The target is a bacterial protein containing a DUF1795 domain. The binder, a nanobody, sits on a site made of β-strands and neighbouring helices and loops.

Target sequence: MPKFQGSGFAIEFPEQCIDASVYTFAFPAMGNDSPYMTIRVEKRSEAPDLKALVNQEMEALSDKVEAFQLISQAVGKRSGADGIMSICEWGEGPARVRQKLLLMLQCGETVHLYKLSAISLAANQVATDPLFDQLFRSFTPNAIQLP

Starting nanobody: EVQLVESGGGVVQPGGSLRLSCAASGFTISEHILYWYRQAAGIERELIASIWIFGGKVYVKSVKGRFTISRDNSENTMYLQMNSLRAEDTGLYYCAKTKYGLPSEDSIVDNDPDYWGQGTLVTVSS

Here is the predicted structure of the unmutated complex.
């Protein structure tokens, strides 16, 4: 049984276990409402259509929130992985949320889908955009062997 | 010169249909997020539909299932097919686009709608 070594713990999982972890990083020094980033990695049996998947993810979000608006979309590559960045906002007034969503597809020996979501209050955009843009520029997808 | 020209508005009975057009010039519509807004008298403009660079579409609840946004890249024109029209659909309809097209580099800037057409009036009355 493979041993999973977490931060401050260890546990043994059966070999059939799929790691569906979501890594969450908060930035409390950015004011009263901490902006945060989540990172999720999915192992897939075949490469999805990344444009269709982005549309599906954004449409699903738009159905769950109020006053949804897609602000921007961009495409690029990093370390051979195709990526699509979407910036959206939703909600109203001082609680309005700004989200930067990056989906990246690494097609190697296995297919990995990376989902990075940076979330902040829209009112804090001047401070949070430089932070999140730097984080996204530093993100490097790898061909990681998942258990 | 960037221009958006709405047309296709008119007077229609409840339950009727209209097709609005938004003819664009001075930019390529497939490189922008495009929007339809409407404004009833005395009310702020309401975003009702958008079509995204990669073809995704979003509608507000009040029009979903009744309105269809589309675009024809060869004619550089966006459309709004409006079916099952109701009295509350009465208003001035505008198209809009994002300020910037699809970025070719890593940076993403705030890209709120920055240009609207003159609008086309839709009146739904018996």
């Amino acid at each position: 049984m493979p041993k999973f070594q977490g931060s401050g713990f260890a546990i043994e999982f059966p070999e059939q276990c799929i790691d569906a972890s979501v890594y969450t990083f908060a930035f409390p020094a950015m004011g009263n409402d901490s902006p945060y980033m989540t990172i999720r990695v999915e192992k897939r049996s075949e490469a999805p259509d990344l444009k269709a998947l982005v549309n599906q993810e954004m449409e699903a979000l738009s159905d769950k929130v109020e006053a949804f608006q897609l602000i921007s979309q961009a495409v690029g590559k990093r370390s051979g992985a195709d990526g699509i960045m979407s910036i959206c906002e939703w909600g109203e007034g001082p609680a309005r949320v700004r989200q930067k969503l990056l989906l990246m597809l690494q097609c190697g020996e296995t297919v990995h889908l990376y989902k990075l979501s940076a979330i902040s209050l829209a009112a804090n955009q001047v401070a949070t955009d430089p932070l999140f843009d730097q984080l996204f520029r530093s993100f490097t997808p790898n061909a990681i062997q998942l258990p | 010169e960037v221009q958006l020209v709405e047309s296709g508005g008119g007077v229609v009975q409840p339950g009727g249909s209209l097709r609005l057009s938004c003819a664009a010039s001075g930019f390529t519509i497939s490189e922008h997020i495009l929007y339809w807004y409407r404004q009833a008298a005395g009310i702020e403009r309401e975003l009702i539909a958008s079509i995204w660079i990669f073809g995704g579409k979003v509608y507000v609840k009040s029009v979903k299932g009744r309105f269809t946004i589309s675009r024809d890249n060869s004619e550089n024109t966006m459309y709004l097919q409006m079916n099952s029209l109701r009295a509350e659909d009465t208003g001035l309809y505008y198209c809009a686009k994002t300020k910037y097209g699809l970025p070719s580099e890593d940076s993403i800037v705030d890209n709120d709608p920055d240009y609207w057409g003159q609008g086309t009036l839709v009146t739904v009355s018996s």

Residues are numbered sequentially along each chain, not by an antibody scheme. All structures and binding outcomes here are predictions, with no measurements behind them.

## Gly56→Tyr

Gly56, in the binder's CDR2 loop, only grazes target Asn55 and Glu59. With tyrosine here, predicted affinity is lower than for the start. The variant cannot be placed reliably, perhaps because a large ring has no room beside the target helix.

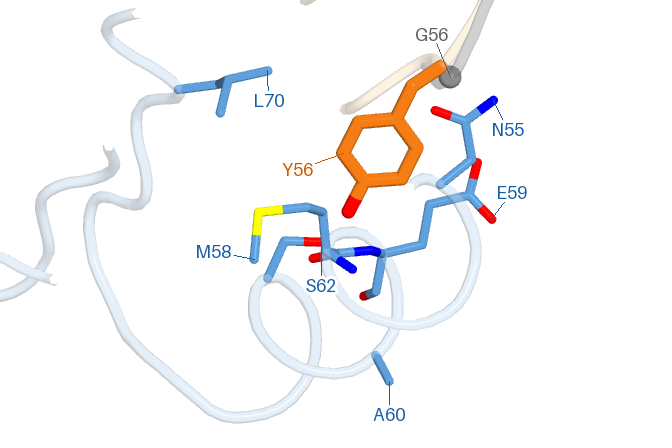
Gly56→Tyr laid onto the earlier pose near target Asn55 and Glu59, with the old residue gray, the new one orange and target residues blue. The close-ups each come from a single predicted structure, whose polar contacts are dashed; the text counts only contacts that most of the models share.

## Asn111→Leu

In CDR3, Asn111 rests against target Ile71. The leucine variant is expected to be a weaker binder than the start. No dependable pose emerges to explain why, but a hydrophobic neighbour evidently does not guarantee that a hydrophobic substitution will fit.

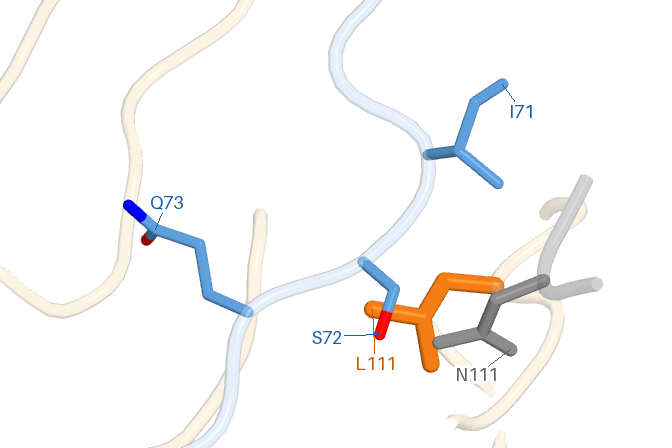
Asn111→Leu beside target Ile71, Ser72 and Gln73.

## Ile53→Leu

Ile53 of CDR2 hydrogen-bonds through its backbone to target Gln73. Leucine lowers predicted affinity relative to the start and leaves the pose uncertain. Moving the side chain's branch point may alter the loop's shape.

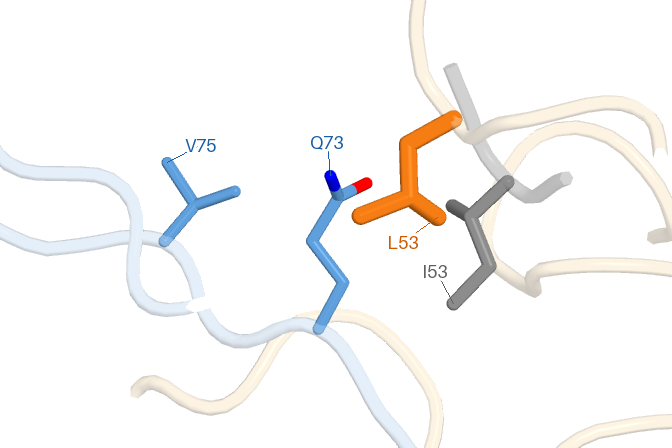
Ile53→Leu near target Gln73 and Val75.

## Gly55→Lys

Gly55, also in CDR2, makes only glancing contact with target Asn55. Predicted affinity is lower with lysine than in the starting design. No convincing complex results, possibly because the long, charged side chain is hard to accommodate.

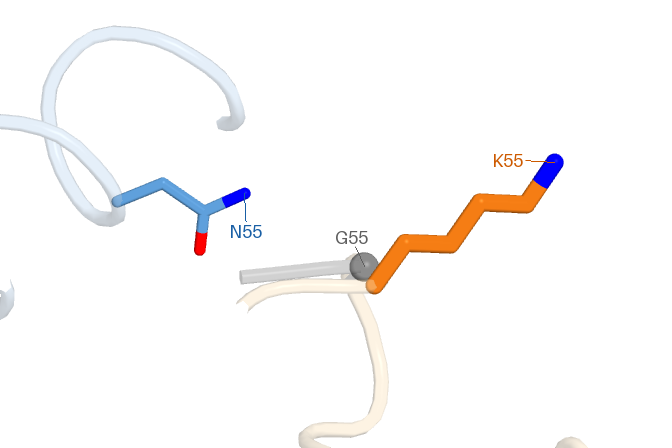
Gly55→Lys beside target Asn55.

## Gly55→Ser

The same glycine, at the edge of target Asn55, now becomes a small, polar serine. This variant is also expected to bind more weakly than the start, and its pose is unresolved. Since both long and short side chains fare poorly, the loop may need a backbone conformation that glycine adopts most easily.

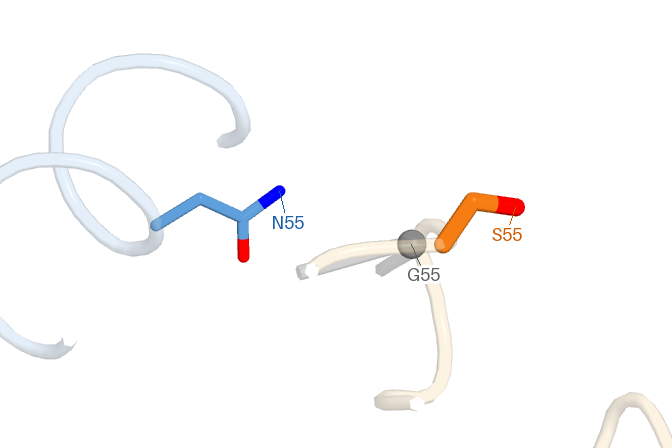
Gly55→Ser laid onto the earlier pose beside target Asn55.

## Glu105→Ile

Glu105 in CDR3 has no consistent contact with the target. With isoleucine, predicted affinity is far higher, and this becomes the best design so far.

Ile105 lies against target Ala74, Val75, Gly76 and Met85, and its backbone hydrogen-bonds to that of Val75. Binder Pro103 also gains a backbone bond to Val75, while binder Ile108 and Asp110 add contacts with target Gln73 and Ile71, respectively. Burying a charge on this largely nonpolar patch would be costly, so isoleucine probably lets the loop settle close enough to pair with the strand.

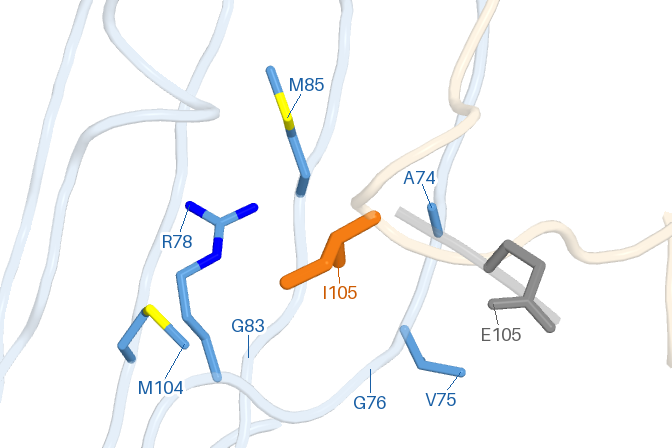
Glu105→Ile, with the old binder laid onto the new pose, near target Ala74, Val75, Gly76 and Met85.

## Pro103→Gln

Pro103 of CDR3 touches target Ala74 and shares a backbone hydrogen bond with Val75. The glutamine variant is expected to be a stronger binder, so Gln103 is carried forward with Ile105.

Both contacts remain, a backbone bond to target Gln73 appears, and binder Asn111 gains one to target Ser72. Proline has no backbone NH to donate, so replacing it likely extends the pairing along the strand.

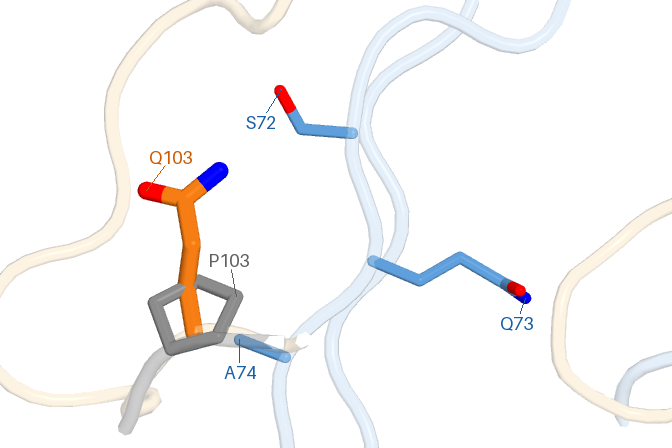
Pro103→Gln alongside target Ser72, Gln73 and Ala74.

## Ile105→Phe

Binder Ile105 now covers target Ala74, Val75 and Gly76. Phenylalanine leaves predicted affinity about the same, and isoleucine stays. The backbone bond to target Val75 survives, and the ring leaves Ala74 but reaches target Lys77, Arg78, Gly83, Met85, Leu102 and Met104. A hydrophobic residue that preserves the pairing seems sufficient, with little gained from extra reach.

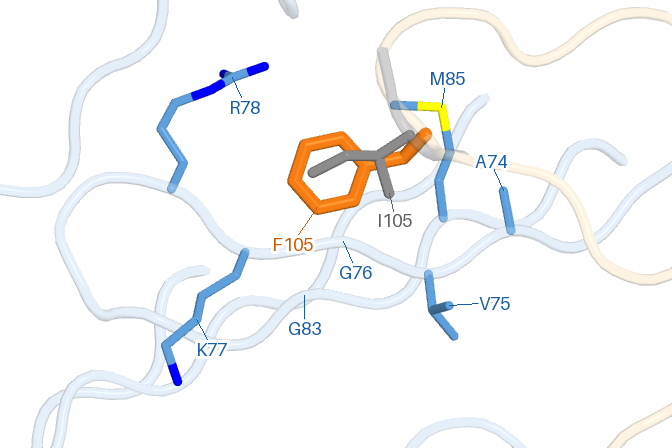
Ile105→Phe among target Val75, Gly76, Lys77, Arg78 and Met85.

## Ser104→Asn

Ser104 in CDR3 just brushes target Ala74 and Val75. The asparagine variant is expected to bind about as well as the best design so far and is not kept. It skims the same residues and Gly76, suggesting that this side chain contributes little.

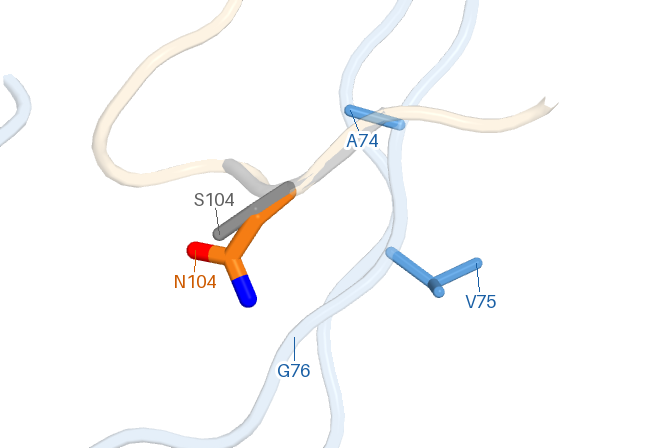
Ser104→Asn near target Ala74, Val75 and Gly76.

## Gln103→Tyr

Binder Gln103 pairs with the backbone of target Gln73 and Val75 and touches Ala74. Predicted affinity is lower with tyrosine, so glutamine remains. Those local contacts persist, but binder Ile53 and Asn111 lose their hydrogen bonds to target Gln73 and Ser72, respectively. A backbone NH is apparently not the only requirement, and the bulky ring may shift neighbouring parts of the interface.

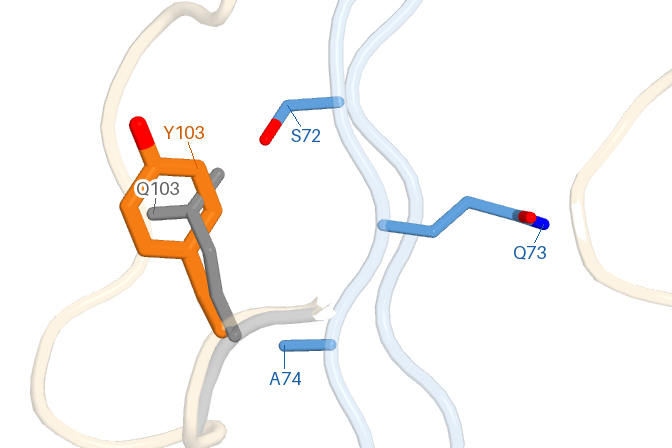
Gln103→Tyr alongside target Ser72, Gln73 and Ala74.

## Ile108→Tyr

Ile108 of CDR3 nestles among target Ser72, Gln73, Ala74, Met85 and Ile87. Tyrosine makes little difference to predicted affinity and is not adopted.

Of those contacts it keeps Met85 and Ile87, and it adds a hydrogen bond to target Asp133. Elsewhere, contacts form with target Gln69 and Asn55, while binder Val109 loses its bond to target Ser72. The gains and losses plausibly cancel.

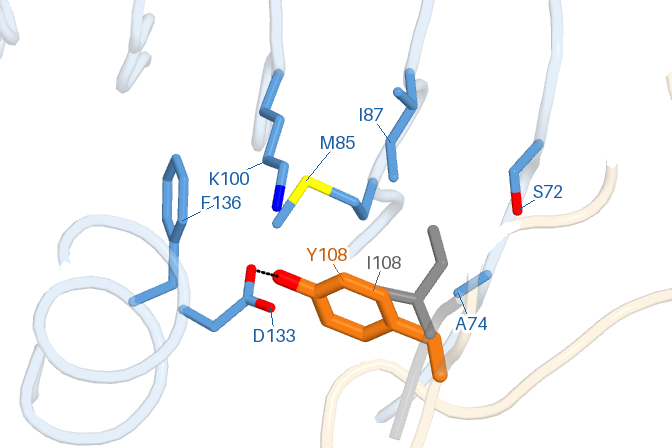
Ile108→Tyr near target Met85, Ile87 and Asp133.

## Ile53→Met

Binder Ile53 still has its backbone bond to target Gln73. With methionine, predicted affinity is essentially unchanged, and isoleucine is retained. Met53 hardly reaches Gln73, while binder Asn111 gains a backbone bond with target Ile71. Flexible methionine may fit where leucine did not, or the altered CDR3 may make this design more tolerant.

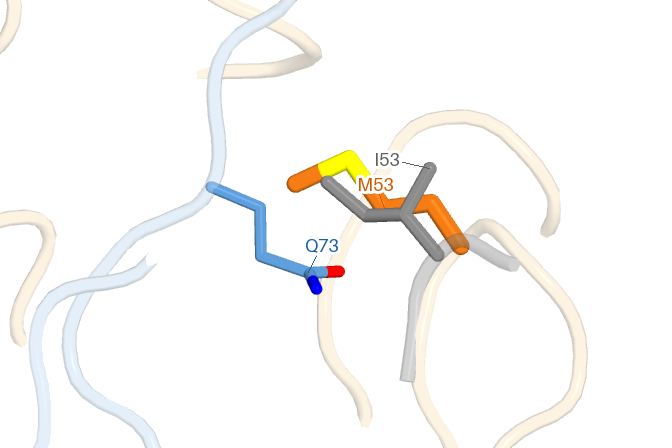
Ile53→Met beside target Gln73.

## Phe54→Asp

Phe54 in CDR2 sits against target Lys51, Gln73, Val75 and Ile84, with a backbone bond to Asn55. The aspartate variant is expected to be a far weaker binder than the best design so far. It has no reliable pose. The likely cause is that a short, charged group cannot replace nonpolar packing, even with a lysine nearby.

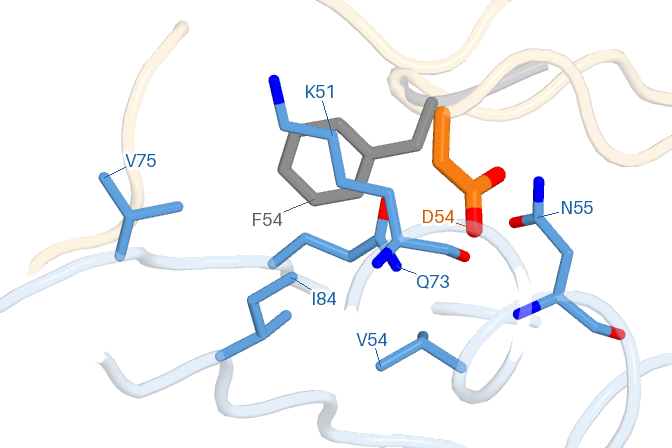
Phe54→Asp laid onto the earlier pose among target Lys51, Gln73, Val75 and Ile84.

## Phe54→Leu

The same phenylalanine, lodged between the target's helix and strands, now becomes leucine. Predicted affinity holds about level, and Phe54 stays. Leucine loses target Val75 but keeps Lys51, Gln73, Ile84 and the bond to Asn55. Hydrophobic bulk therefore seems to matter more here than aromaticity.

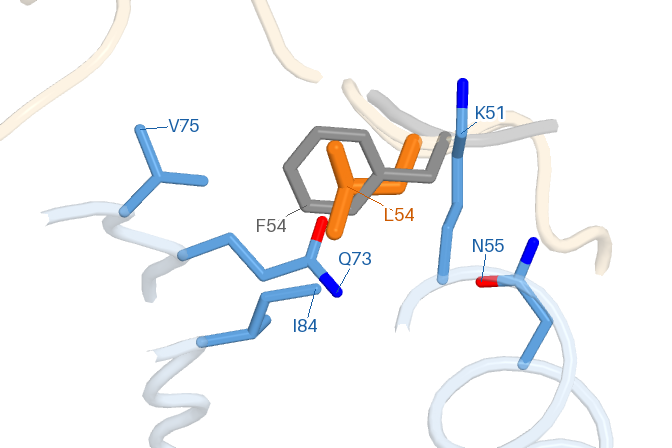
Phe54→Leu among target Lys51, Asn55, Gln73, Val75 and Ile84.

## Val58→Ser

Val58 of CDR2 touches target Ser62 and Phe68. Predicted affinity is higher with serine than for the best design so far, and the substitution is kept.

Ser58 retains only Phe68. Binder Tyr35 and Leu47 now meet target Gln69, while binder Ile53 loses its bond to target Gln73. A smaller side chain may let the nanobody reseat, though the contacts do not clearly explain the gain.

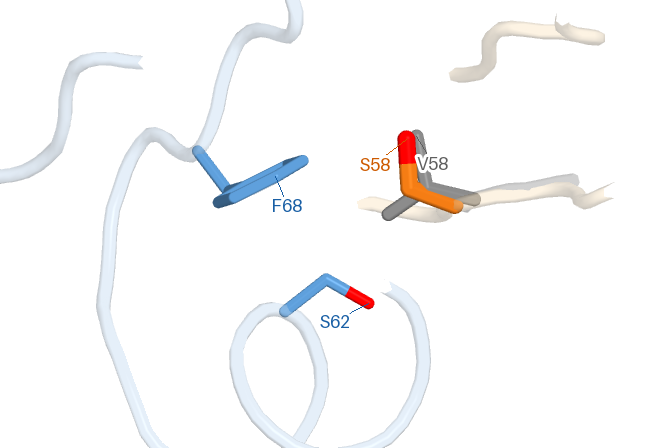
Val58→Ser beside target Ser62 and Phe68.

## What this target wants from a binder

The best design overall combines Glu105→Ile, Pro103→Gln and Val58→Ser. Its interface is modelled with confidence, and its predicted affinity is far higher than that of the start.

Final nanobody: EVQLVESGGGVVQPGGSLRLSCAASGFTISEHILYWYRQAAGIERELIASIWIFGGKSYVKSVKGRFTISRDNSENTMYLQMNSLRAEDTGLYYCAKTKYGLQSIDSIVDNDPDYWGQGTLVTVSS

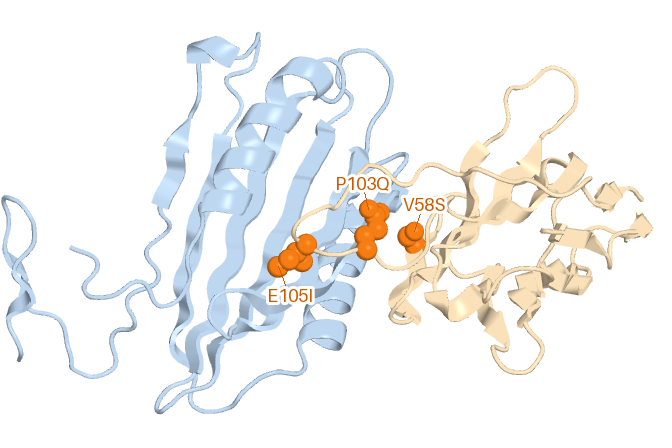
The final complex, with the target pale blue, the binder pale orange and side chains that differ from the start as orange spheres.

The predictions favor a CDR3 that pairs its backbone with target Gln73 and Val75. On the binder, that means a hydrophobic residue at 105, either isoleucine or phenylalanine, and glutamine rather than proline or tyrosine at 103. Isoleucine or tyrosine at 108 covers target Met85 and Ile87.

In CDR2, they favor phenylalanine or leucine at 54, glycine at 55 and 56, and serine over valine at 58. Binder Ile33, Tyr35 and Trp52 also hold target Leu70, although no variant tests them.

The substitutions to avoid, by these predictions, are acidic residues at binder positions 54 and 105, side chains on the two glycines, and leucine at 53 or 111, at least in the starting design. Simply reaching more of the target does not ensure higher predicted affinity.